Target, a MIP18 family-like domain-containing protein from Arcobacteraceae: MKTFNKDEINQKVIEKLKTIQDLELPINIFDLGIIYKTNVENSDNKVQVNIEMTLIDSRCNSTKSFTDEIISTVQSINEVDICTIKFVFTPKWEITMISPEGLEQLRNANPNKKD

Starting design, an 89-residue minibinder: SIEKIIKLIREVLKELDEDDKSRSDIQRIAERAIKKYADKEDEKESLREFMQELFMILLKILRHNGKNGKNKEFRNAIYQLIYELAKFQ

Predicted structure:
């Protein structure tokens, strides 16, 4: 029997999002700060994950491929039946939204860096 | 530090082609920021605007040239510059 807990499922979603790297920057999409909200709900005997996220540049050419990867990755969680994505642009993404972990990922992309 | 950011900007500019539009874009936003700073109008806001605008130009450079289109050293200089911009705030 599968255990069901919204908080545990949400944590699994976050962990899965951290496995997806941005196309331009060497930072995973969660630590990049573009994931504004994750919501886990149980409706009609289905577990649904709703993701609100933004784009750094609204003129991205690969949006479908990008969203398909996110959906597939989140739906690979055993408890998750459906994943949806809603793009939002308020607040506007800013460079300060990169997490400390994201900054470390960016710093580590330079193999000669010692600091 | 602002000194490190300036050094990294120079490194990126050195590696850009002379006719690259990003070179003129970086020069234009830097000139605007310097004028606002000299006039003492919103010094902190002017610097923040510069940093955000520079970041967007750097992303365009990465996208246009691709991860495989430039040498690794140039790409890492851009990453380091982005790191310093993000940390400056």
């Amino acid at each position: 029997m599968k255990t069901f807990n919204k908080d545990e499922i949400n944590q699994k979603v976050i962990e899965k999002l951290k496995t997806i790297q941005d196309l331009e920057l060497p930072i995973n999409i969660f630590d990049l700060g573009i994931i504004y909200k994750t919501n886990v709900e149980n409706s009609d005997n289905k577990v649904q994950v709703n993701i609100e996220m933004t784009l750094i540049d609204s003129r991205c050419n690969s949006t479908k491929s990008f969203t398909d990867e996110i959906i597939s990755t989140v739906q690979s969680i055993n408890e998750v039946d459906i994943c949806t994505i809603k793009f939002v642009f308020t607040p506007k993404w800013e460079i300060t939204m990169i997490s400390p972990e994201g900054l470390e990922q960016l710093r580590n992309a330079n193999p000669n860096k010692k600091d | 530090s602002i000194e490190k950011i300036i050094k990294l900007i120079r490194e990126v500019l050195k590696e850009l082609d002379e006719d690259d539009k990003s070179r003129s874009d970086i020069q234009r936003i830097a000139e605007r920021a310097i004028k606002k700073y000299a006039d003492k109008e919103d010094e902190k806001e002017s610097l923040r605007e510069f940093m955000q605008e520079l970041f967007m130009i750097l992303l365009k450079i990465l996208r246009h040239n691709g991860k495989n289109g430039k040498n690794k050293e140039f790409r890492n200089a851009i990453y380091q510059l982005i790191y310093e911009l993000a940390k400056f705030q």

The site has two parts. Binder helix 3 lies against target loops carrying acidic D22, E24 and D57 beside hydrophobic L25 and I56, while helix 4 covers target L103, L106, R107 and N110. Both helices reach target I95. All structures and binding effects here are computed, not measured.

## Variant 1

Three mutations, L to Y at position 62, N to D at 76 and Y to W at 83, are predicted to destabilize the complex severely. Originally, L62 grazes target E24 and L25, N76 rests on target N110, and Y83 lies against target L103, L106 and R107. The variant cannot be placed reliably on the target, so its contacts and the mutation responsible are unknown.

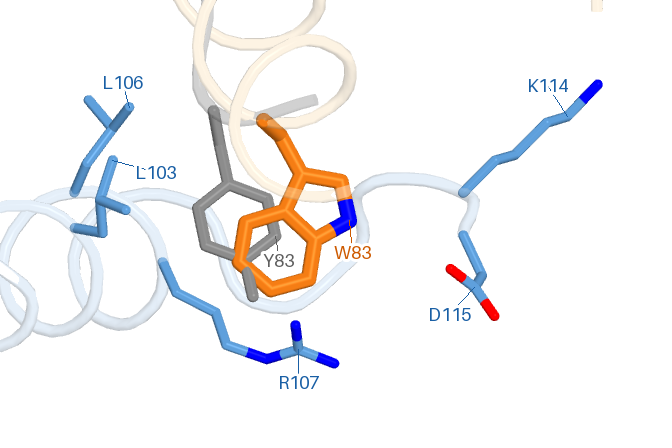
Y to W at position 83 near target L103, L106 and R107, with the old side chain gray, the new one orange and target residues blue. Dashes in these pictures mark polar contacts in a single prediction; the discussion ignores those that don't recur across predictions.

## Variant 2

With K to R at position 4, Q to I at 52 and K to A at 87, predicted affinity holds steady. I52 cannot make glutamine's hydrogen bond to the target I95 backbone, R4 reaches target D115, and position 87 stays off the interface. Binder Q80 gains hydrogen bonds to the backbone of target L106 and R107, so gains may offset the loss.

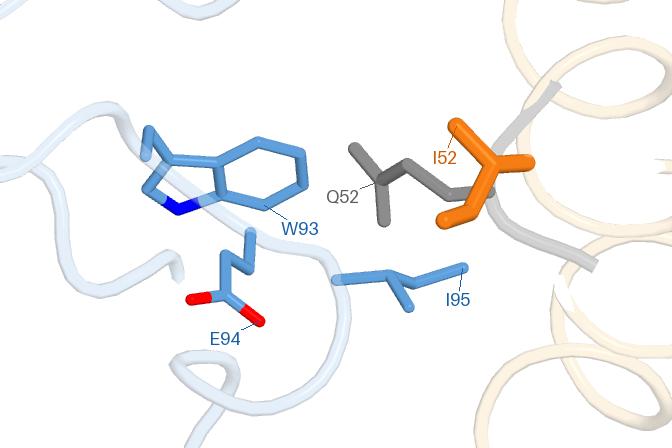
Q to I at position 52, with target W93, E94 and I95.

## Variant 3

Q to D at position 80 leaves predicted affinity essentially unchanged. Glutamine rests against target K113, whereas aspartate also forms a salt bridge with it and a hydrogen bond to target N110. Such polar pairs may only repay the cost of displacing water.

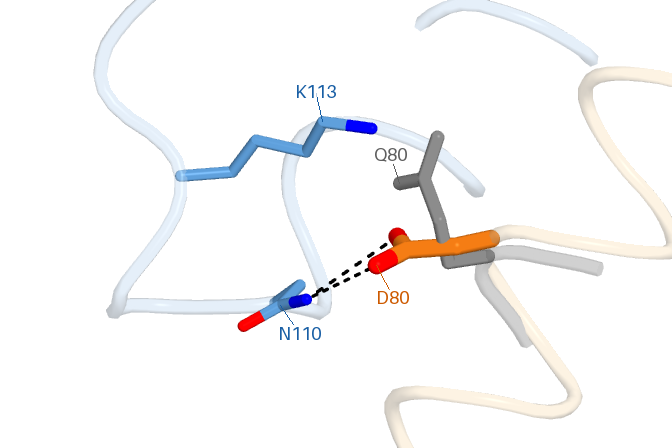
Q to D at position 80, with target N110 and K113.

## Variant 4

L to Y at position 59 is predicted to stabilize the complex. Tyrosine keeps leucine's packing against target E24, L25 and I56 and adds a hydrogen bond to target D22. A ring tipped with a hydroxyl seems to suit this mix of hydrophobic and acidic surface. Nearby, binder R63 replaces M56 in packing against target D57, and binder Y79 reaches target L25. This variant becomes the current lead.

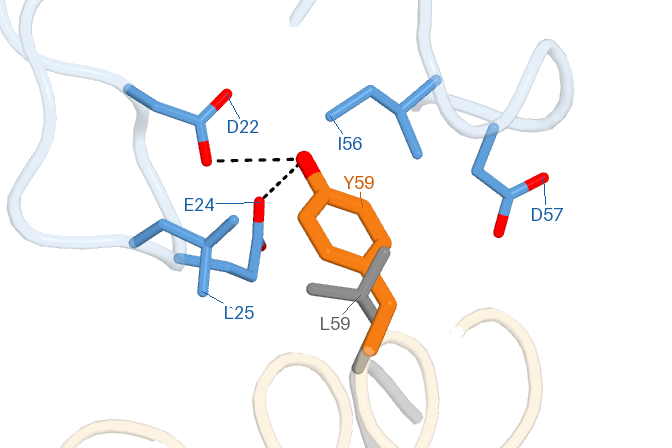
L to Y at position 59, with target D22, E24, L25 and I56.

## Variant 5

Combining R to E at position 48, R to K at 63 and N to A at 76 has no appreciable effect on predicted affinity. Position 48 loses its salt bridge to target E94. K63 keeps the bridge to target D57 but trades the one to target E24 for a backbone hydrogen bond. A76 likewise swaps packing on target N110 for a backbone hydrogen bond. Neither lost bridge appears essential.

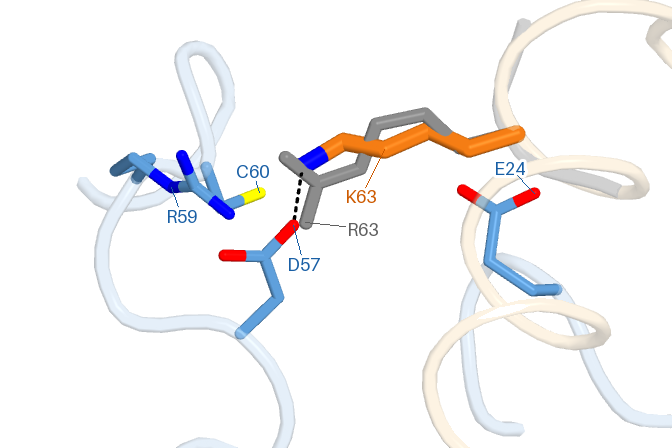
R to K at position 63, with target E24 and D57.

## Variant 6

Predicted affinity stays level after K to L at position 4. In the current lead, this helix 1 lysine forms a salt bridge with target D115, which leucine only brushes. A pairing with the target's last, probably mobile, residue seems to be worth little.

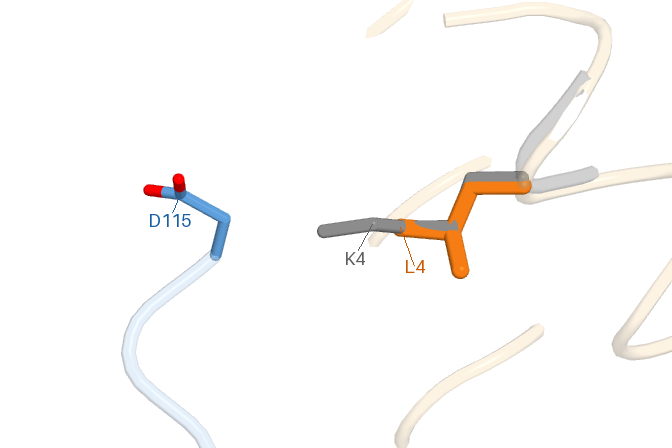
K to L at position 4, with target D115.

## Variant 7

With Y to R at position 59, predicted affinity decreases. Arginine forms salt bridges with target D22 and E24 but loses tyrosine's contact with target L25, and binder R63 stops packing against target D57. Complementary charge apparently cannot replace the ring's hydrophobic coverage.

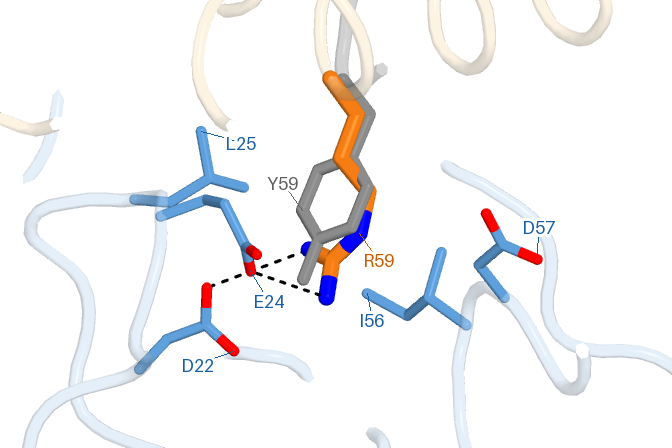
Y to R at position 59, with target D22, E24, L25 and I56.

## Variant 8

L to F at position 62 is predicted to destabilize the complex strongly. Both side chains touch target E24, but their neighbours suffer: binder F55 leaves target L25, Y59 loses its hydrogen bond to target D22, and R63 loses its bridge to target E24. New hydrogen bonds from binder N76 and Q80 to target N110 do not compensate. The bulkier ring probably unseats helix 3, which could also account for variant 1, with tyrosine here.

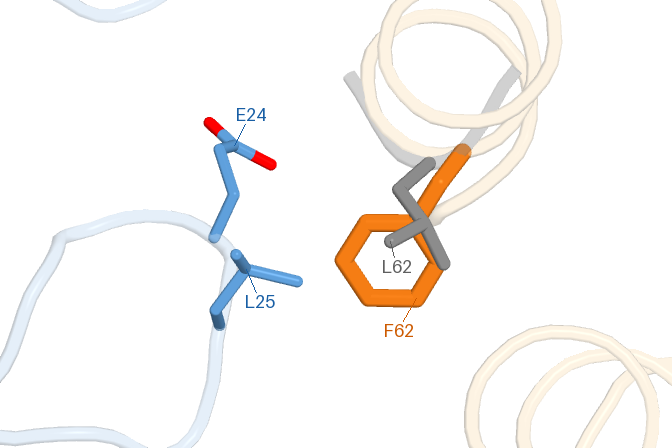
L to F at position 62, with target E24 and L25.

## Variant 9

Predicted affinity decreases when Y to L at position 59 accompanies K to E at 67 and Q to N at 89. Leucine loses the hydrogen bond to target D22 and the contact with target L25. Position 67 has no lasting target contact before or after, and position 89 stays on target T96. Given variant 4, losing tyrosine is the likeliest cause, and the current lead keeps it.

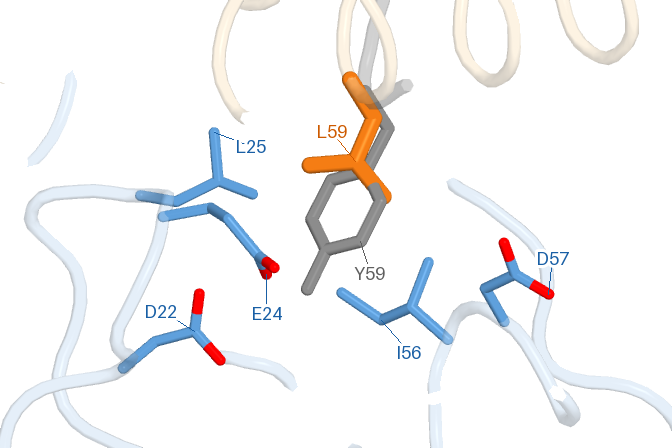
Y to L at position 59, with target D22, E24, L25 and I56.

## Variant 10

R to K at position 48 is predicted to be neutral. Lysine retains the positive charge and the salt bridge to target E94, so the two side chains look interchangeable here.

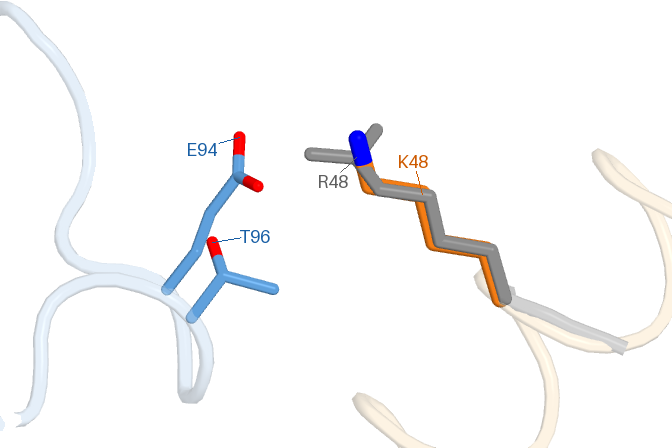
R to K at position 48, with target E94 and T96.

## Variant 11

Together, G to R at position 66, N to Y at 76 and A to V at 86 are predicted to stabilize the complex. Where glycine made no lasting contact, R66 forms a salt bridge with target E24. Y76 extends its packing from target N110 to P111, a ring well suited to aromatic neighbours, and adds a backbone hydrogen bond with N110. V86 meets hydrophobic target I98 and L103, whereas alanine touched target I95, which binder Q89 now reaches. Each could help, but their shares cannot be separated. All three carry forward into the current lead.

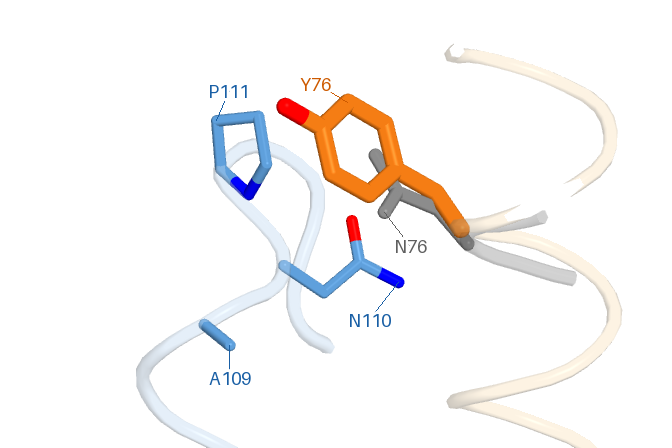
N to Y at position 76, with target A109, N110 and P111.

## Variant 12

On this background, Q to D at position 80 again produces no real shift in predicted affinity. Aspartate turns a glancing contact with target N110 into a hydrogen bond, to as little apparent benefit as in variant 3.

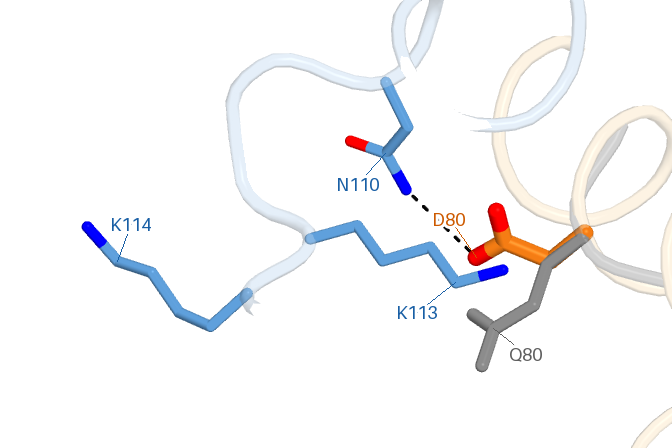
Q to D at position 80, with target N110, K113 and K114.

## Variant 13

K to A at position 35 neither raises nor lowers predicted affinity appreciably. This helix 2 position lies away from the target with either side chain.

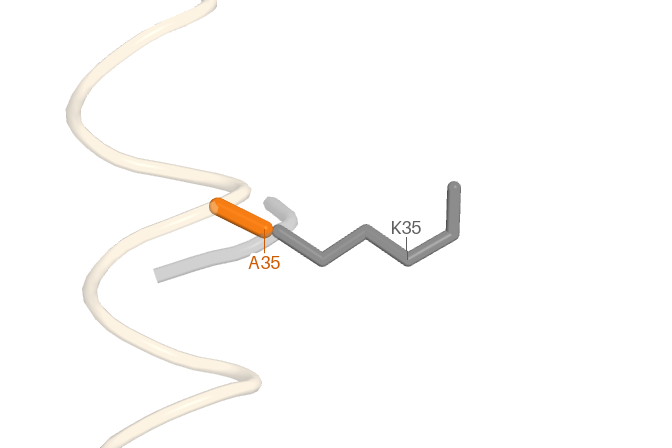
K to A at position 35, with no target residue close enough to show.

## Variant 14

For K to R at position 60, the prediction is little change in stability. Arginine gains a salt bridge to target D57 but, like lysine, sits close to positively charged target R59. Continued repulsion may limit what the bridge offers.

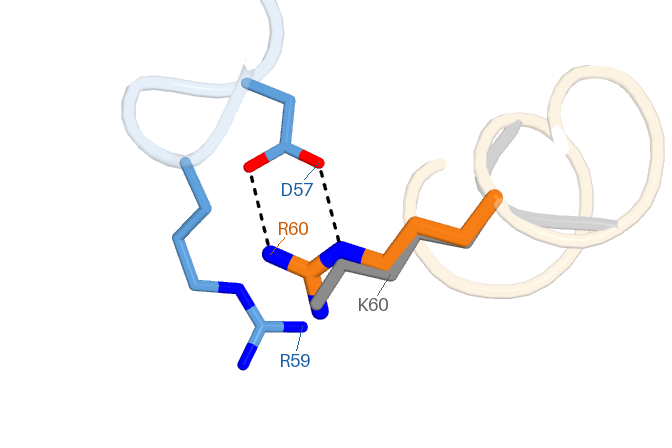
K to R at position 60, with target D57 and R59.

## Variant 15

A to M at position 77 leaves predicted affinity where it was. Although on helix 4, neither alanine nor the longer methionine engages the target.

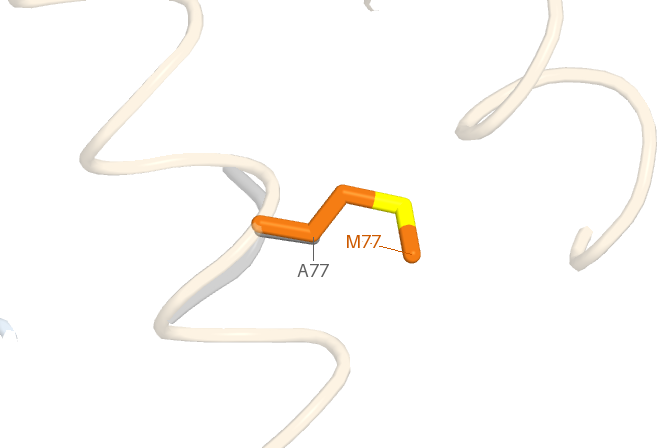
A to M at position 77, with no target residue close enough to show.

## Variant 16

Q to D at position 80, I to L at 82 and L to I at 85 are jointly predicted to make little difference. D80 hydrogen-bonds to target N110, L82 keeps the contact with target L106, and I85 skims target I95 as leucine did. Elsewhere, binder F55 exchanges target I56 for I98 and binder K87 reaches target L103, while hydrogen bonds from binder Q52 to target W93 and from binder Y59 to target D22 disappear. The last loss suggests that tyrosine's value does not rest on that bond alone.

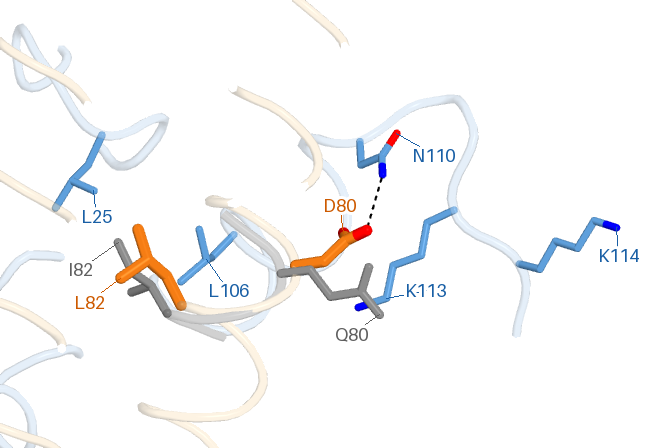
Q to D at position 80 and I to L at 82, with target L106, N110 and K113.

## Final design

Variant 11 is the best overall, combining Y59, R66, Y76 and V86. Its modelled interface is confident and its predicted affinity is far above that of the starting design.

Final sequence: SIEKIIKLIREVLKELDEDDKSRSDIQRIAERAIKKYADKEDEKESLREFMQELFMILYKILRHNRKNGKNKEFRYAIYQLIYELVKFQ

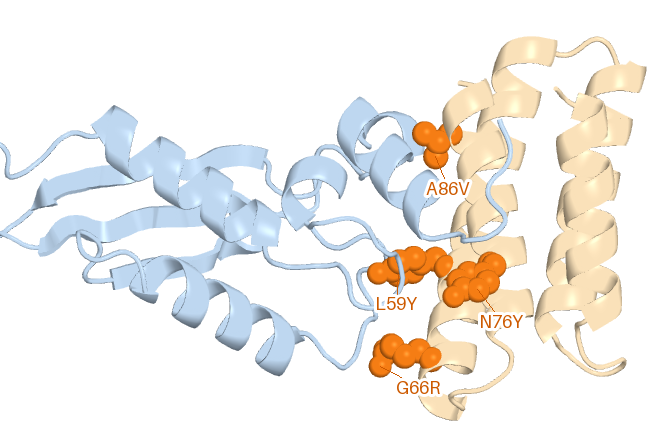
The final complex, with the target pale blue, the binder pale orange and side chains that differ from the start as orange spheres.

## What the target wants

On helix 3, the predictions favor tyrosine at 59, covering target L25 and I56 while reaching D22, and leucine at 62. Binder F55, never varied, covers target L25, I56, W93 and I95. Binder R63 and R66 supply positive charge opposite target D57 and E24.

On helix 4, the modelled interface rests on aromatic Y79 and Y83 and aliphatic I82 around target L106. Binder Y76 against target P111 and V86 against target I98 and L103 are favored as a set with R66.

The predictions argue against an aromatic ring at 62, and against leucine or arginine at 59. Adding or removing peripheral polar contacts at 4, 48, 60 and 80 changes little in the variants tried, as do mutations off the interface at 35 and 77.